Designing a Minibinder Against an Ophiocordyceps Rieske Domain-Containing Protein

The site on this Rieske domain-containing protein from Ophiocordyceps posed a problem of mixed chemistry. Its strands and loops placed aliphatic and aromatic side chains among charged ones, so a binder had to cover greasy surface without leaving polar groups unpaired.

Target sequence: MNSTNNYIEPTQQMTSRTDWFCVGKASTFENLASSNRSGTETTLAGQCKAFLIPQEGQEATECTGGSVHNQVIVFAYKGRIHAMDHSCPHSSYPLSRGTVFDIEDFGVVLSAGLTCAKHGWSFDLFSGRGDRGNYRLGLWDVDLRGDEGADKEVWVKRRKAP

Starting 80-residue binder: MSARERFRRIKREALRLVDELGDSEEEAERLKKHFRRIYRRIIRSHYDDEEKEAALRRLSRNFLKYVRRRRERKLLFGEQ

The predicted pose of the binder on its target:
């Protein structure tokens, strides 16, 4: 409990873990992405997995519910695996309900974005920068580990804020 | 020649052609400002140098095509 009077800290607890942990095999995430036929807009529902951020020394546990504040989501998009906080930085709404898209200008793909379903705010998947306000998507670093040609492990680590 | 020098040459040539194709000095400056904005996003992107160069060449081609088409429409249909 914090020392403030009448304040009850939320049941969620932010894990301060700063090292790498494994969340599964690259093929798992790539298969989820490929099960959705290609279209102009890609929803993340059914195409990503959410993980409780483990205490140090523990393995990640996949989850399907609970508070999104202690969760990281992982998904594949156009050949790249992305990881980020599950909670929208603006509204705390689950980002797993959002949609992903290319950011283009003059026929050049410049980046990719994720739109939160609650208020339609969008965030850049590479920089975390939002299109409105001063909110940033909480990005995680992704490292693919394993031998060339093998089904690589996906390791994630909380990225330091800029 | 470094990748950075090649990027700058692509930009400089594209901007020179925008000056040649613009209807007015004001329009040319607006178009160049827009081109420079996209250029900076490519340079600052996650792409490697080969991908950046390919993106810049595609940008230059598509942007100049847009500028030429816009000029042709103005010549045929007057000011828009």
């Amino acid at each position: 409990m914090n020392s403030t009077n009448n304040y009850i800290e939320p049941t969620q607890q932010m894990t301060s873990r700063t090292d790498w942990f494994c969340v599964g095999k690259a093929s798992t995430f790539e298969n989820l992405a490929s099960s959705n036929r290609s279209g102009t807009e890609t929803t993340l529902a059914g195409q990503c997995k959410a993980f409780l951020i483990p205490q140090e020394g523990q393995e990640a546990t996949e989850c399907t519910g609970g508070s999104v504040h202690n969760q990281v989501i992982v998904f594949a998009y156009k050949g790249r695996i992305h990881a980020m906080d599950h909670s929208c930085p603006h509204s705390s709404y689950p980002l797993s309900r959002g949609t992903v898209f290319d950011i283009e200008d003059f026929g050049v793909v410049l980046s990719a974005g994720l739109t939160c379903a609650k208020h339609g705010w969008s965030f850049d998947l590479f920089s975390g920068r939002g299109d409105r306000g001063n909110y940033r998507l909480g990005l995680w670093d992704v490292d693919l580990r394993g031998d060339e040609g093998a089904d690589k492990e996906v390791w994630v680590k909380r990225r330091k804020a800029p | 020649m470094s990748a950075r020098e090649r990027f700058r040459r692509i930009k400089r040539e594209a901007l020179r052609l925008v000056d040649e194709l613009g209807d007015s000095e004001e329009e040319a400056e607006r178009l160049k400002k827009h081109f420079r904005r996209i250029y900076r996003r490519i340079i600052r992107s996650h792409y490697d140098d080969e991908e950046k160069e390919a993106a810049l060449r595609r940008l230059s081609r598509n942007f100049l095509k847009y500028v030429r088409r816009r000029r042709e429409r103005k010549l045929l249909f007057g000011e828009q």

The binder faced the target with helix 2, helix 3 and the loop between them. Each variant was compared with the parent sequence, the best design up to that point. Every structure, gain, loss and tie described here was computed rather than measured.

1. His34 to Lys with Arg44 to Asp, both in helix 2, was predicted, in a word, better. Lys34 lay against target Phe106 as histidine had, and neither residue at 44 made a lasting contact. These contacts did not explain the gain. Both substitutions were carried forward.

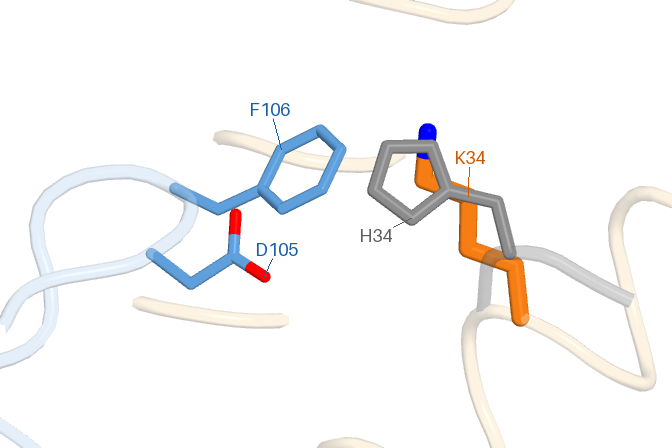
His34 to Lys beside target Asp105 and Phe106, with the old side chain gray, the new one orange and target residues blue. In every panel, a dashed line is a polar contact in that particular model; some don't hold up in repeat predictions, and the text doesn't count them.

2. Introducing Tyr47 to Val and Phe63 to Arg gave much looser predicted binding. No reliable binding geometry emerged. Loop residue Tyr47 had hydrogen-bonded to the backbone of target Val109, which a valine side chain cannot do. Arginine in helix 3 also put a charge where Phe63 had met target Phe106.

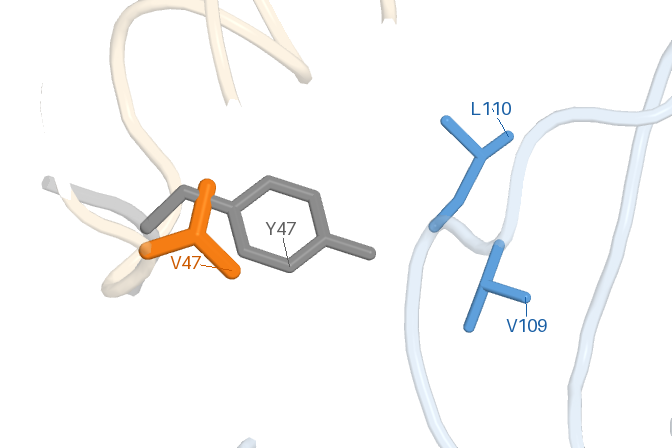
Tyr47 to Val, overlaid on the parent pose, with target Val109 and Leu110.

3. When Phe63 to Met and Tyr66 to Glu were introduced, modelled binding improved. Both new helix 3 residues still touched target Phe106, so neither contact required a ring. Binder Arg41 gained a salt bridge to target Asp105, which may have helped, while Ile38 left target Leu110. The pair joined the parent sequence.

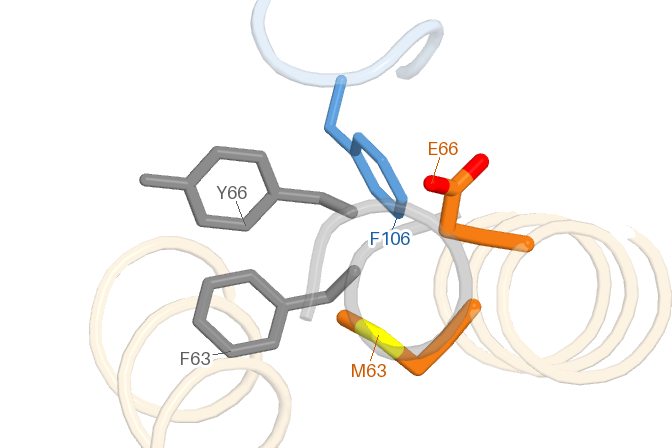
Phe63 to Met and Tyr66 to Glu with target Phe106.

4. For Glu51 to Ser with Glu66 to Leu, predicted binding moved sharply downward. The complex could not be modelled with confidence. Glu51, in helix 3, had formed a salt bridge with target Arg80, and serine lacked the charge to keep it. Leucine seemed a natural neighbor for target Phe106, but its own effect could not be separated.

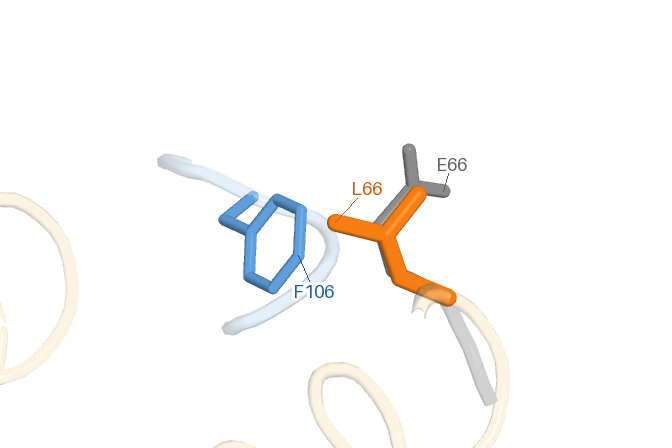
Glu66 to Leu, overlaid on the parent pose, with target Phe106.

5. Tyr47 to His with Glu51 to Gln was judged likely to be highly detrimental. The binder had no dependable placement. Histidine is shorter than tyrosine and glutamine is uncharged, so both the hydrogen bond to target Val109 and the salt bridge to Arg80 were probably compromised.

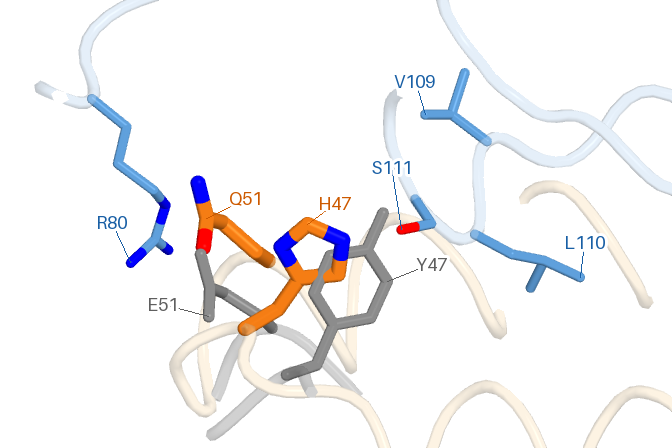
Tyr47 to His and Glu51 to Gln with target Arg80, Val109, Leu110 and Ser111.

6. The computed verdict on Ile38 to Thr with Leu59 to Val was worse. Thr38, in helix 2, added a hydrogen bond to target Asp105, and Val59, in helix 3, touched Phe106 and Leu110 as well as Val108. However, binder Tyr47 shifted its backbone partner from Val109 to Leu110, Arg41 left Leu110, and Glu51 lost Arg80. The losses apparently outweighed the gains.

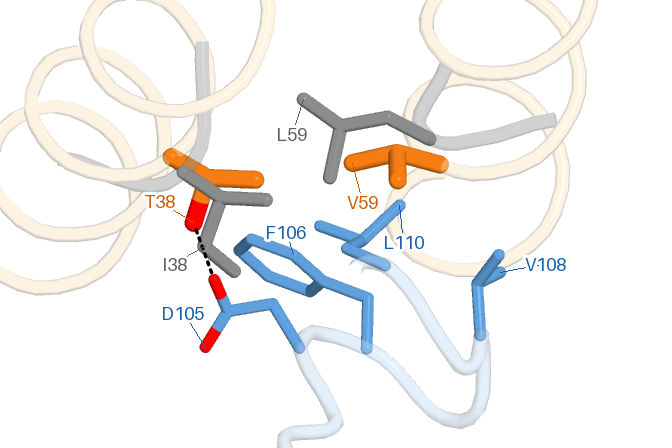
Ile38 to Thr and Leu59 to Val, with the old binder overlaid on the new pose, near target Asp105, Phe106, Val108 and Leu110.

7. Introducing Lys34 to Glu and Arg37 to Glu produced far looser computed binding. No convincing complex formed. Lys34 had rested on target Phe106, and Arg37 had paired with target Asp105. Two carboxylates on this stretch of helix 2 probably replaced attraction with repulsion.

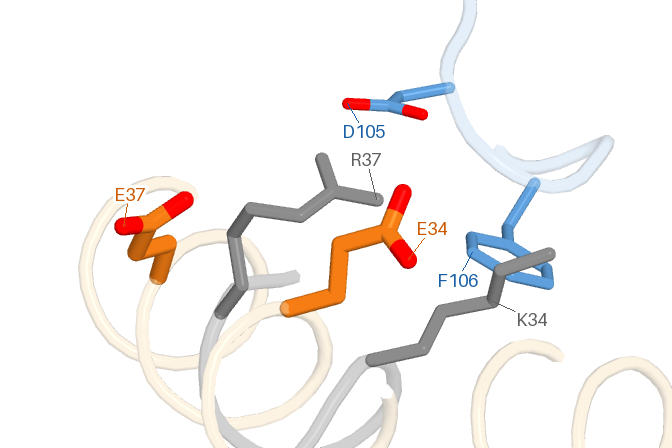
Lys34 to Glu and Arg37 to Glu with target Asp105 and Phe106.

8. With Arg37 to Asn and Tyr47 to Leu in place, predicted binding weakened greatly. The binder's position became uncertain. Asparagine could not form the salt bridge to target Asp105, nor leucine the hydrogen bond to Val109, and either loss could have been responsible.

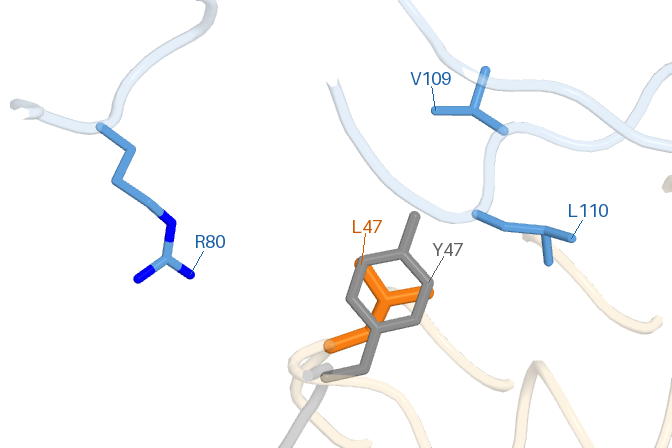
Tyr47 to Leu with target Arg80, Val109 and Leu110.

9. Leu31 to Phe, Ile38 to Ala, Arg41 to Tyr and Ser45 to Ala, all in helix 2, sent predicted binding upward. Phe31 newly reached target Phe106, Ala38 met Leu110 instead of Asp105 and Phe106, and Ala45 grazed Leu110, Ser111 and Phe126. Tyr41 gave up arginine's salt bridge but spread across Ile103, Leu110, Ser111 and Asp124, while binder Lys34 now paired with Asp105. Binder Tyr47 lost its hydrogen bond, Leu59 left Val108, and Arg40 approached target Arg129. Broader packing plausibly drove the gain, and all four substitutions were retained.

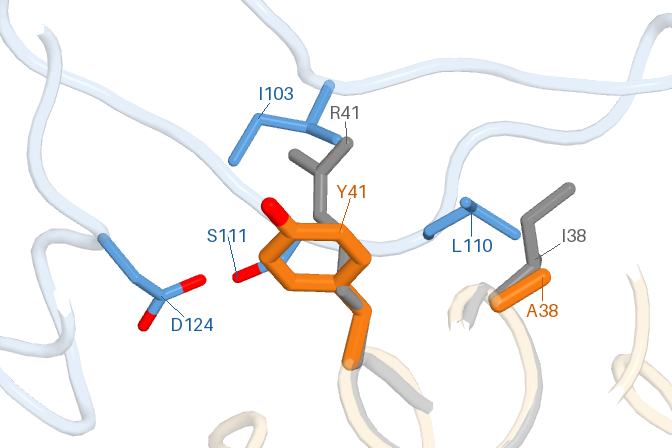
Arg41 to Tyr and Ile38 to Ala, with the old binder overlaid on the new pose, near target Ile103, Leu110, Ser111 and Asp124.

10. Lys34 to Arg with Tyr47 to Phe was predicted to be roughly neutral. Arg34 preserved both the salt bridge to target Asp105 and the contact with Phe106, while Phe47 leaned on Arg80. Tyr47 had by now only brushed the target, so its hydroxyl was probably dispensable. The parent sequence stood.

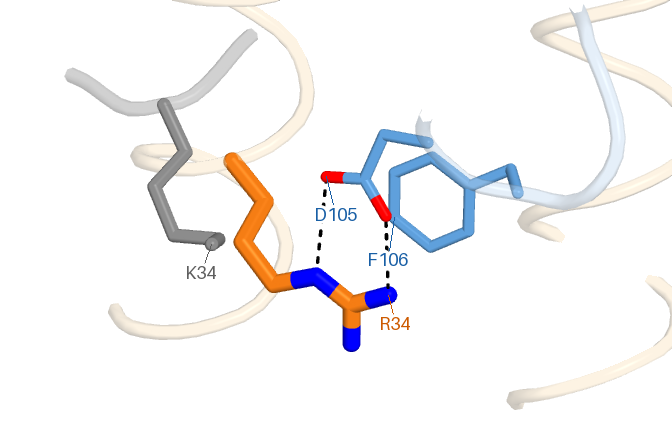
Lys34 to Arg with target Asp105 and Phe106.

11. Arg40 to Leu with Arg58 to Gln was, in short, predicted to be far worse. Arg40, in helix 2, had touched target Arg129 despite their like charges, whereas leucine made no stable contact. Binder Asp44 also left target Ser127. Gln58, in helix 3, sat more firmly on Val108, but this evidently did not compensate.

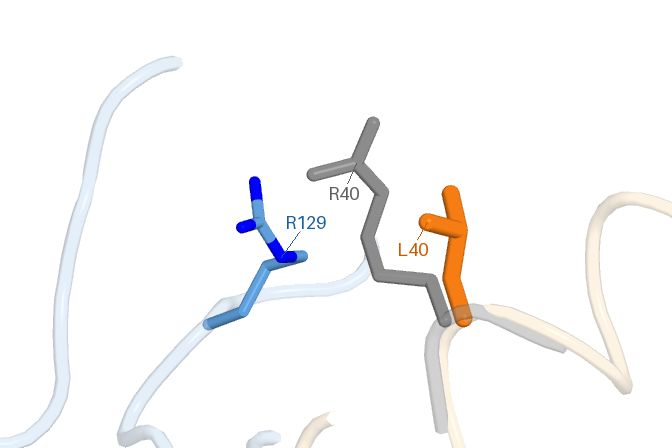
Arg40 to Leu with target Arg129.

12. Introducing Arg40 to Asp and Ala45 to Ser loosened modelled binding drastically. No trustworthy arrangement was found, although aspartate offered a charge complementary to target Arg129. Its short side chain may have lost arginine's packing, or serine may have been too polar beside Leu110 and Phe126.

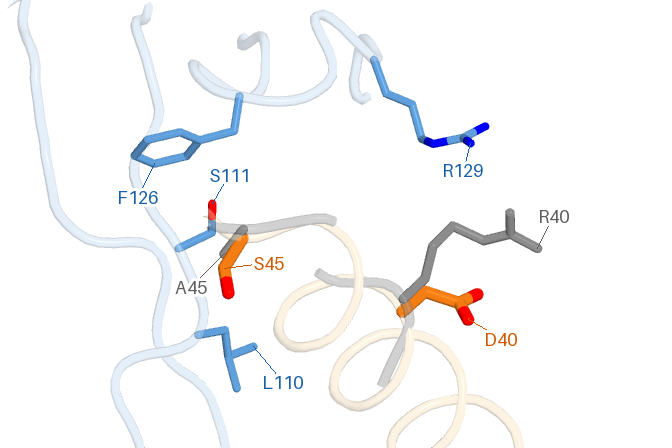
Ala45 to Ser and Arg40 to Asp, overlaid on the parent pose, with target Leu110, Ser111, Phe126 and Arg129.

13. When Glu25 to Ala and His46 to Arg were introduced, computed binding improved. Position 25, in helix 2, stayed clear of the target. In the loop, Arg46 exchanged histidine's contact with target Phe126 for hydrogen bonds to the Val109 and Leu110 backbone. Its reach and multiple donors suited a strand, making it the likelier contributor. Both substitutions were kept.

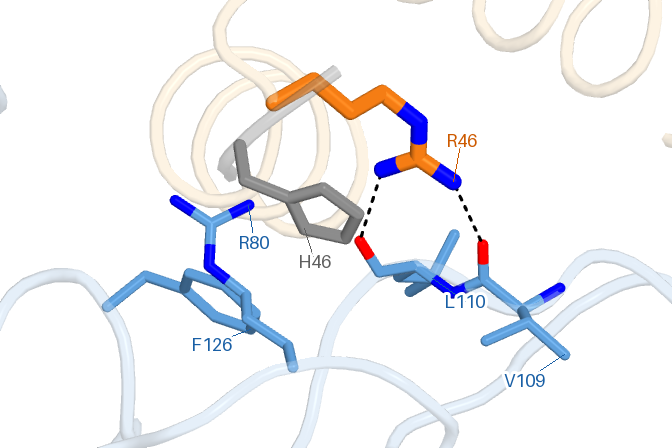
His46 to Arg with target Arg80, Val109, Leu110 and Phe126.

14. For Ala38 to Val with Ala55 to Gly, the predicted direction was steeply downward. No well-defined complex resulted. Isoleucine had fitted at 38 earlier, but after the repacking around target Leu110 even valine may have been too large. Glycine removed a glancing contact with target Val108 and could also have destabilized helix 3.

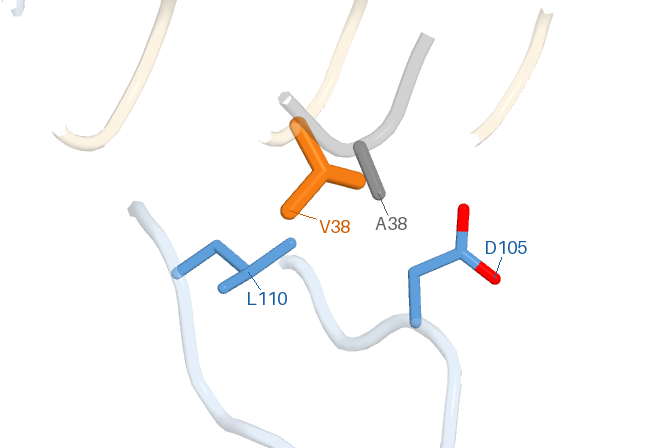
Ala38 to Val with target Asp105 and Leu110.

15. Arg8 to Glu with Asp23 to Ala was judged likely to be neutral for binding. These positions, in helix 1 and the following loop, had no persistent target contact before or after, consistent with the tie. The parent sequence was unchanged.

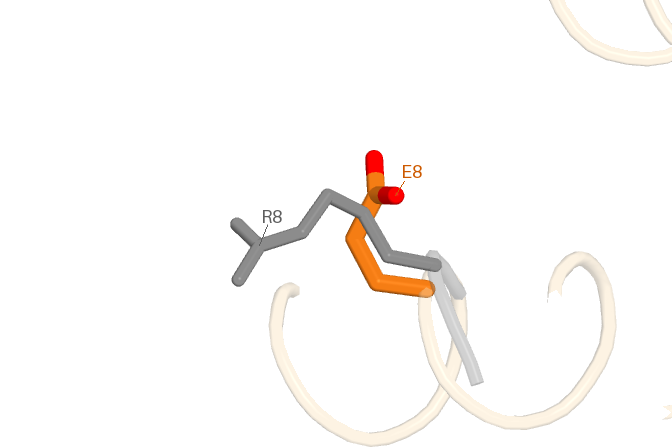
Arg8 to Glu, with no target residue close enough to be drawn.

16. The prediction for Ala38 to Trp with Leu59 to His was, simply, much worse. The binder found no credible seat on the target. Tryptophan probably overfilled the space beside target Leu110, while histidine brought polarity where Leu59 had met Phe106.

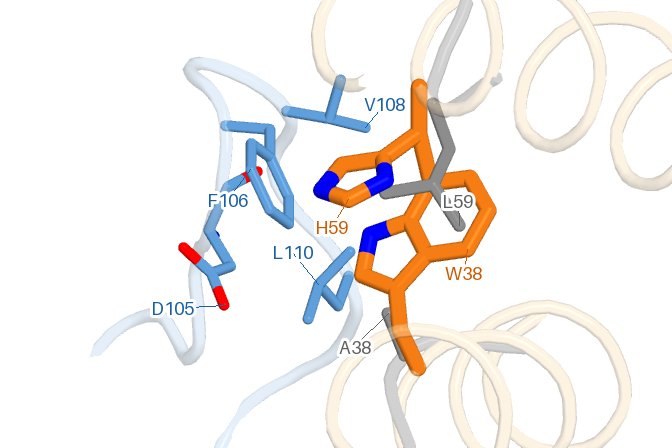
Leu59 to His and Ala38 to Trp, overlaid on the parent pose, with target Asp105, Phe106, Val108 and Leu110.

The best design was variant 13, which accumulated the substitutions of variants 1, 3, 9 and 13. It was predicted to bind far better than the starting binder, with a confidently modelled interface.

Final sequence: MSARERFRRIKREALRLVDELGDSAEEAERFKKKFRRAYRYIIDARYDDEEKEAALRRLSRNMLKEVRRRRERKLLFGEQ

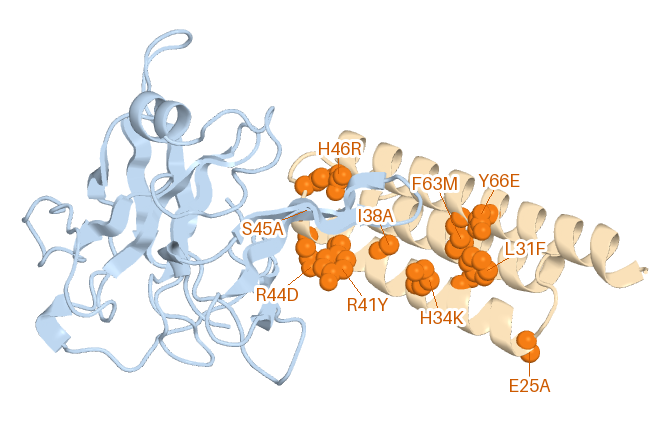
The whole final complex, with the target pale blue, the binder pale orange and side chains that differ from the start as orange spheres.

The predictions favored a binder that surrounded target Phe106 with nonpolar Phe31, Leu59 and Met63, while Asn62 hydrogen-bonded to its backbone. Target Leu110 was covered by a small Ala38, a broad aromatic Tyr41 and an aliphatic Ile42, with Ala45 against Ser111 and Phe126. The favored polar anchors were lysine or arginine at binder position 34 for target Asp105, and a long hydrogen-bond donor, Arg46, for the Val109 and Leu110 backbone.

The predictions disfavored acidic residues near target Asp105, enlarging binder Ala38 once Tyr41 was present, replacing Tyr47 with smaller side chains, and removing the charge of Arg37, Arg40 or Glu51. Because substitutions were always tested together, these preferences were inferences about combinations, and none was established for a residue alone.